The binder covered a surface of the 16S rRNA (guanine(966)-N(2))-methyltransferase RsmD from Planctomycetota, where strands bearing phenylalanines lie among loops rich in acidic residues and glycine. All structures and binding effects described here, however plausible, were computed rather than measured.

Target sequence: MGACRRGCSFGESPVSWPSRVDAELPEKDAAAMPRIIAGTHRSRTLETVEGTTTRPYTDRVKESVYNILQGHIEGFNVLDLFAGIGTMGLEAASRGAASVVMVERDRRVFAALERNVEMLGAGDVAVALQGDALSTLPILRSPRPVHVIFVDPPYAMMVDERARAKVLEQVHRVSELLDEDGFILLRTPLPHPKTDHSVEGLAGPEARVYKKQETVLIYGRESAT

Starting minibinder, 90 residues: MPIAASEQGNAAYMIAFEKFIKLAVVAPDSEKAREILRKRAEELAKKYKARARIIERGGKVILFLSVPKENTSEEEIIKVGKEIVEELSR

Predicted structure:
């Protein structure tokens, strides 16, 4: 007589996960609070959305990405697809980007994004747009050319093959905005090239692996002959 | 993490792809910097069969170079970047 589990994991209860938030933030919560690392807004803490599992870049990963992008931010246009609370896009604004367009679909997350733009006083550089990152909205509302495009979809969208294909199709479409010497950065939990993230017409991607389920893929434009 | 930098604000940055190496050399905008970068762009494009482009942005002049890996190596491009920054800084 097989002990049939009730068909579900007991560890999935959402009510039991966040047990309590004390006035003294746990060290884990403080370490999970994203902040601006460099530039005019250095050390400012960004507001997050309560009650969600967030996946902002950690300070370590964000610093590593921006070290790769040195020389490619100041004075350039940036597009942040799936902007979330602005962890990547507002960092670009702080580092002297000429403009930053940030797209976020979720109503609660977008409200936090708008508050972060206001809190930083970044509204003359950074524009928050509520909408679908996979639609024509980013293409219609971005200046041309864009030098850096961040693509940071929810983890589940990259794991699911159909959703991943749509993300990669959008990477292809937004590449029309990309300056010839610009870069697209896609975060994925899946290893490349074991799961193929190649996009026609783009060089790479080159992988920077931060941990087993966190990779940043860097695409560039192929040189014309 | 520039591959080369100077106190005058000249710097070189590199990203290597599987088939291409991309170099960016950034300098404060000046007639001297423009002339040096234009000359180097022409020489390097020919030497490596590379694509070179110079732009002016945000008070800076920037050389972008994209070199097929079949014509070079990372070590060689690092040396190129260092040489250009040194020349800009004289």

Each step modified the baseline, meaning the best design up to that point.

## Step 1

Following F17Y, R57M and F64M, the binder was predicted to bind far more weakly, and had no reliable pose. Binder F17 had nestled among target F183, A203 and Y219, while R57 and F64 lay against target F76. An added hydroxyl or a lost ring may have spoiled these fits.

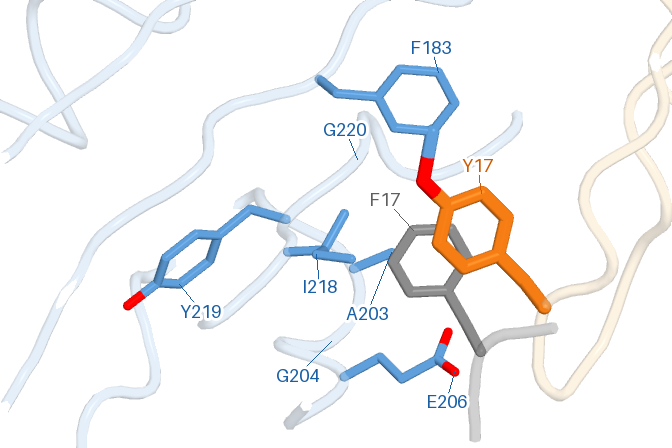
F17Y (old side chain gray, new orange) beside target F183, A203 and Y219 (blue). These views use one predicted model apiece and draw its polar contacts as dashes; the discussion ignores those that don't recur across predictions.

## Step 2

The F20A, R53Y, I62L variant was expected to bind much more weakly than the baseline and could not be placed confidently. Tyrosine lacks the charge that paired R53 with target D179 and D181. The other substitutions altered side chains resting on target S223 and F76.

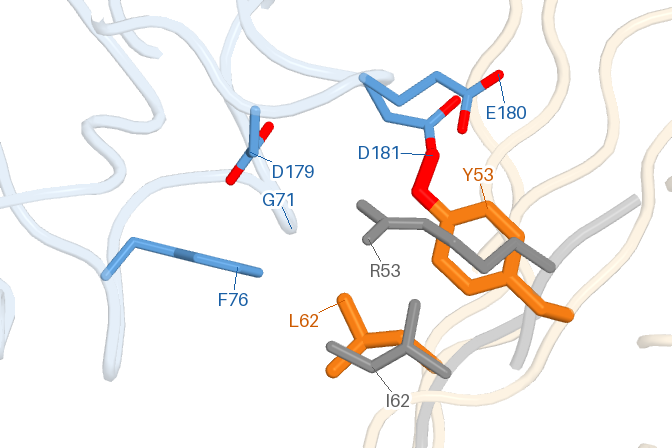
R53Y and I62L near target F76, D179 and D181.

## Step 3

Binding was modelled for K22Y, R51W and F64A, which together hurt it badly and left the pose uncertain. K22 had hydrogen-bonded to the target R221 backbone, and R51 had paired with target E180. Alanine probably could not fill F64's place against target H72, F76 and H147.

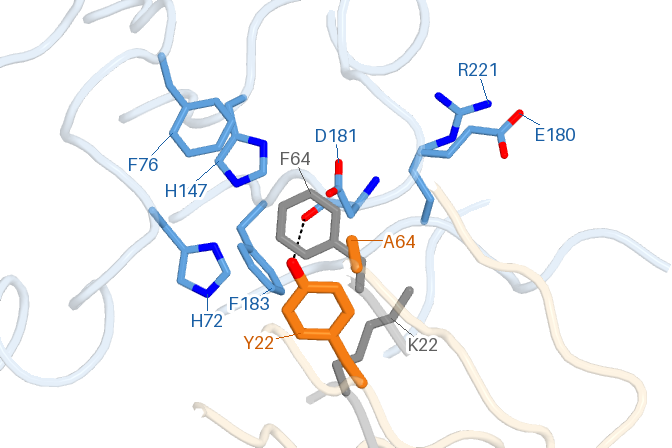
K22Y and F64A near target H72, F76, H147 and R221.

## Step 4

In simulations, the P2Y, R51K, R53Y variant was predicted to bind far less favorably than the baseline. Position 2 stayed peripheral, and K51 kept the salt bridge to target E180. Y53 hydrogen-bonded to target D181 but lost arginine's salt bridges to it and D179, the likeliest cost, although binder K22 gained one to D181.

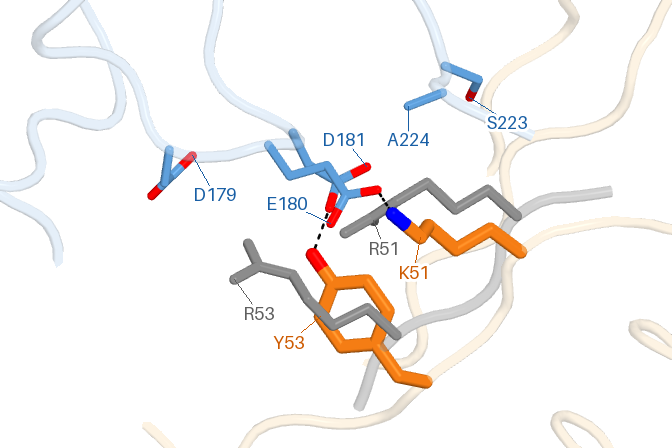
R53Y and R51K facing target D179, E180 and D181.

## Step 5

After F17E, E18D and R51K, predicted binding was far weaker, with no dependable pose. D18 and K51 preserved their predecessors' charges. E17, however, put a carboxylate where a ring had met target F183 and E206, plausibly losing packing and adding repulsion.

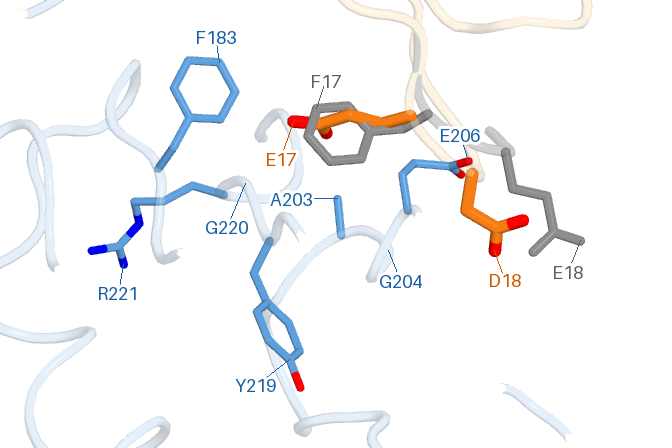
F17E and E18D, laid onto the baseline pose, near target F183 and E206.

## Step 6

The Y13F, E42K, F64V variant was expected to fall far below the baseline in binding, and no convincing complex emerged. Y13 had rested on target Q70 and G71, while E42 made no lasting contact. Valine was perhaps too small to reach F64's aromatic partners.

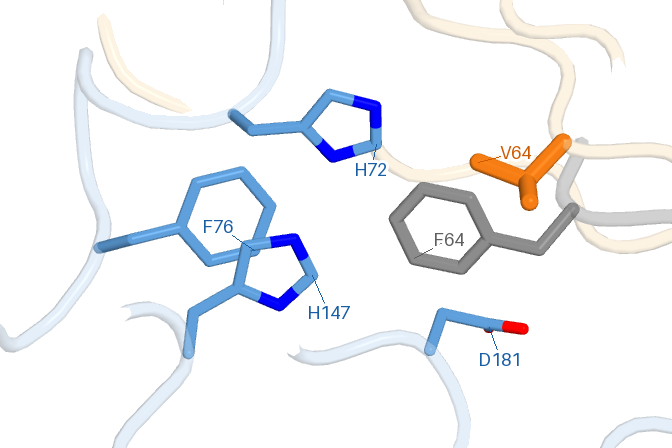
F64V beside target H72, F76 and H147.

## Step 7

Binding was computed for A24T and G58P, which helped, so both were carried forward. Where alanine had only grazed target H72, threonine hydrogen-bonded to it, a plausible source of the gain. P58 hardly reached the target but may have stiffened its loop. Binder R57 gained a bond to the target E74 backbone, and I62 moved from target F76 to G71.

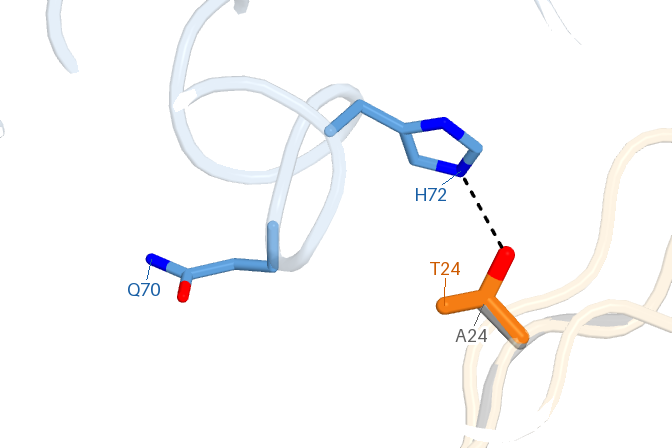
A24T near target Q70 and H72, with the old binder laid onto the new pose.

## Step 8

In the simulated complex, the A16N, E18S variant was predicted to bind less favorably than the baseline. N16 remained marginal, while S18 formed hydrogen bonds to target E206 that the baseline lacked. The pose shifted, though, and binder K22 and R57 lost their bonds to the target backbone at R221 and E74, perhaps outweighing the gain.

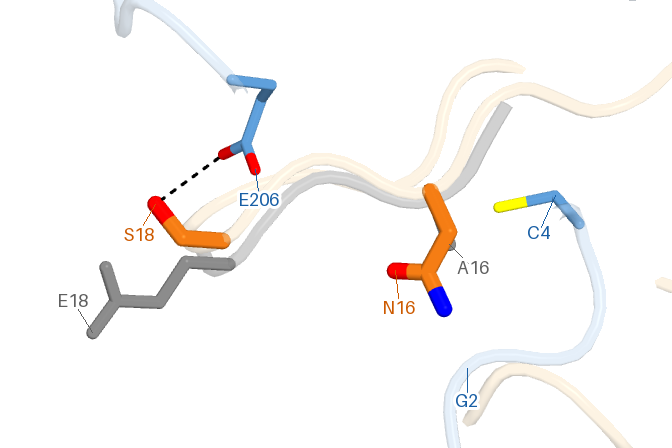
E18S and A16N near target E206, with the old binder laid onto the new pose.

## Step 9

Following R53K, R57K and S66K, the binder was predicted to bind more weakly. K53 paired with target D181 but no longer D179, and K57 lost the bond to the target E74 backbone. Lysine seemingly could not span partners as arginine's broader head had. K66 also gave up serine's hydrogen bond to target S223.

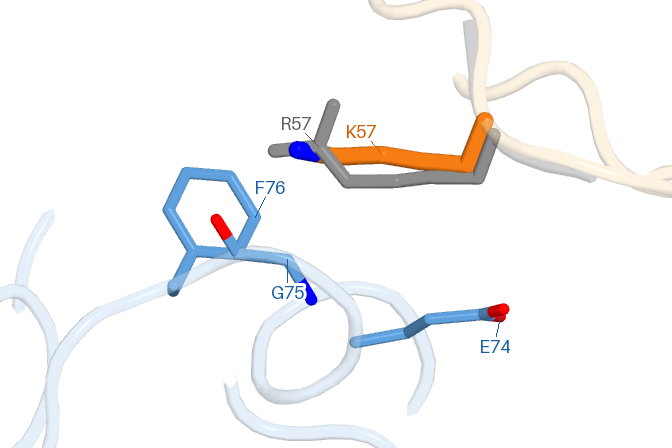
R57K beside target E74, G75 and F76.

## Step 10

The R57K, G59N, S66K variant was expected to show weaker binding than the baseline. N59 found no steady partner, and K66 hydrogen-bonded to target S223 and the R221 backbone. K57 again held the target backbone at G75 but not E74, a possible cause of the decline.

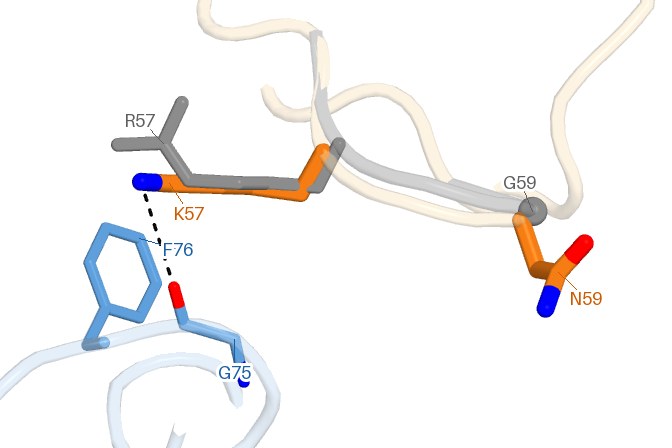
R57K and G59N near target G75 and F76, with the old binder laid onto the new pose.

## Step 11

Binding was modelled for D29N, G59N and S66K, which improved it and entered the baseline. Neither asparagine engaged the target steadily. K66 exchanged serine's bond to target S223 for a salt bridge with E180 and a bond to the R221 backbone. The contrast with step 10 suggested that keeping R57 mattered, although D29N also differed.

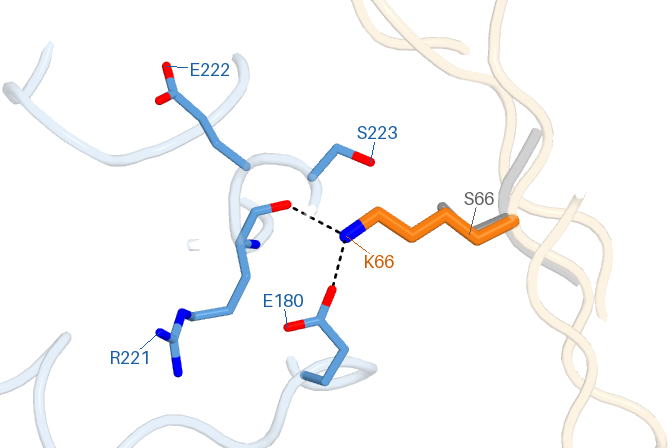
S66K near target E180, R221 and S223.

## Step 12

In simulations, the E18K, V26Q, K66L variant was computed to bind far less favorably than the baseline and lacked a trustworthy pose. E18 and V26 had merely brushed the target. Leucine cannot reproduce K66's salt bridge to target E180, though its share of the loss was not isolated.

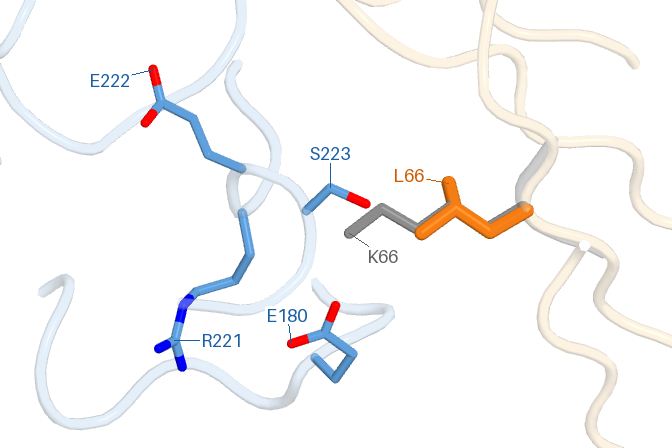
K66L, laid onto the baseline pose, near target E180 and R221.

## Step 13

With A16W, R53K and F64N, predicted binding weakened sharply and the pose was unresolved. Small, polar asparagine replaced the ring lying against target H72, F76 and H147. Lysine may again have weakened the pairing with target D179, and tryptophan may have crowded target E206.

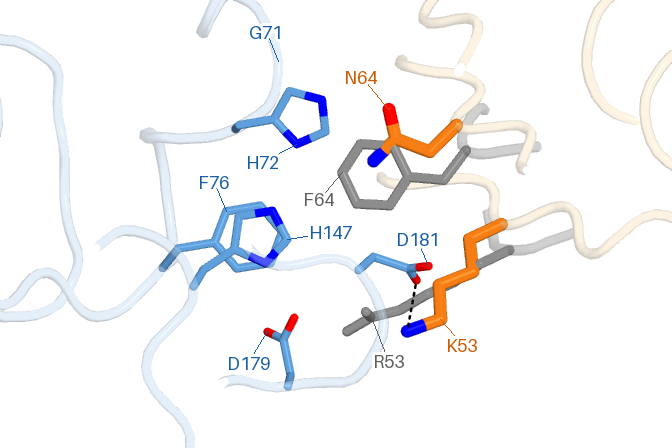
F64N and R53K near target H72, F76, D179 and D181.

## Step 14

The K22Q, K60L, I62V variant was expected to bind more strongly than the baseline, and replaced it. Q22 kept lysine's contacts with the target D181 backbone and F183, L60 stayed marginal, and V62 still met target G71. These similar contacts explained little. The benefit may have been indirect, as binder N59 now hydrogen-bonded to target E74 and I15 reached target E206.

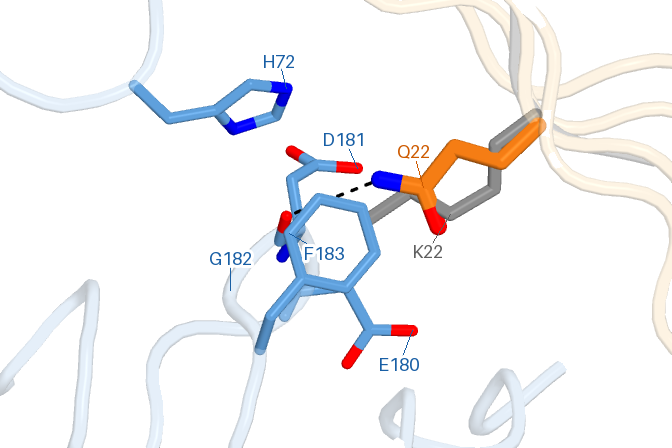
K22Q beside target D181 and F183.

## Step 15

Binding was computed for F17S, R53A and L60I, which hurt it severely and gave no credible pose. L60 had made little contact. The likelier causes were the loss of F17's broad packing around target F183 and of R53's salt bridges to target D179 and D181.

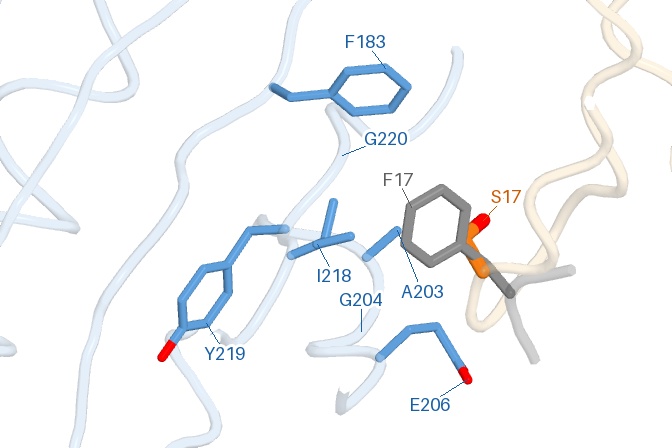
F17S, laid onto the baseline pose, near target F183, A203 and Y219.

## Step 16

In simulations, the Y13G, Q22Y, L60N variant was predicted to bind about as favorably as the baseline, which was retained. Glycine abandoned tyrosine's contacts with target N67 and Q70, and binder R53 lost its bridge to target D179. In possible compensation, Y22 lay against target D181 and F183, and N60 hydrogen-bonded to target E74.

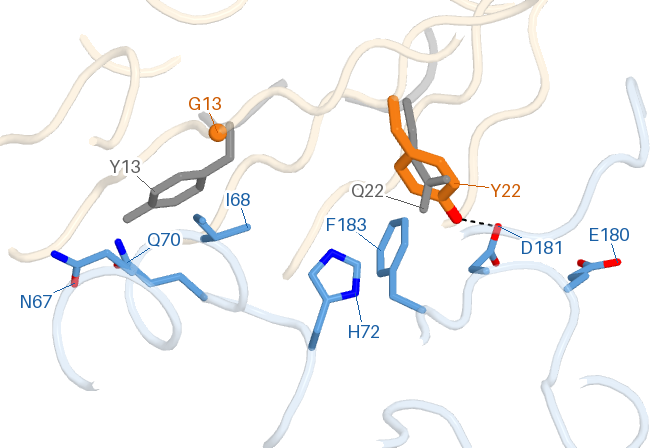
Q22Y and Y13G near target N67, Q70, D181 and F183.

## The resulting design

The best design came from step 14 and was predicted to bind far better than the start. It carried K22Q, A24T, D29N, G58P, G59N, K60L, I62V and S66K.

Final sequence: MPIAASEQGNAAYMIAFEKFIQLTVVAPNSEKAREILRKRAEELAKKYKARARIIERPNLVVLFLKVPKENTSEEEIIKVGKEIVEELSR

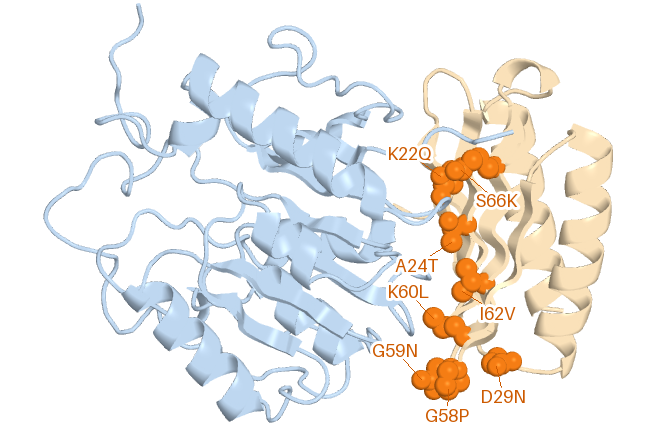
The final complex, with the target pale blue, the binder pale orange and the substituted side chains as orange spheres.

## What the target wants

Substitutions always came in groups, so preferences at single positions are inferences. The predictions favored two phenylalanine anchors on the binder: F17 against target F183, A203 and Y219, and F64 against target H72, F76 and H147. They also favored positive side chains at binder positions 51, 53 and 66, facing the target's acidic D179–D181 loop, with arginine in particular at 53.

Around these, the favored design used hydrogen-bonding side chains: Q22 for the target D181 backbone, T24 for target H72, and R57 and N59 for the target's E74–G75 loop. The predictions argued against replacing either anchor, removing the charge at 53, or exchanging R53 or R57 for lysine.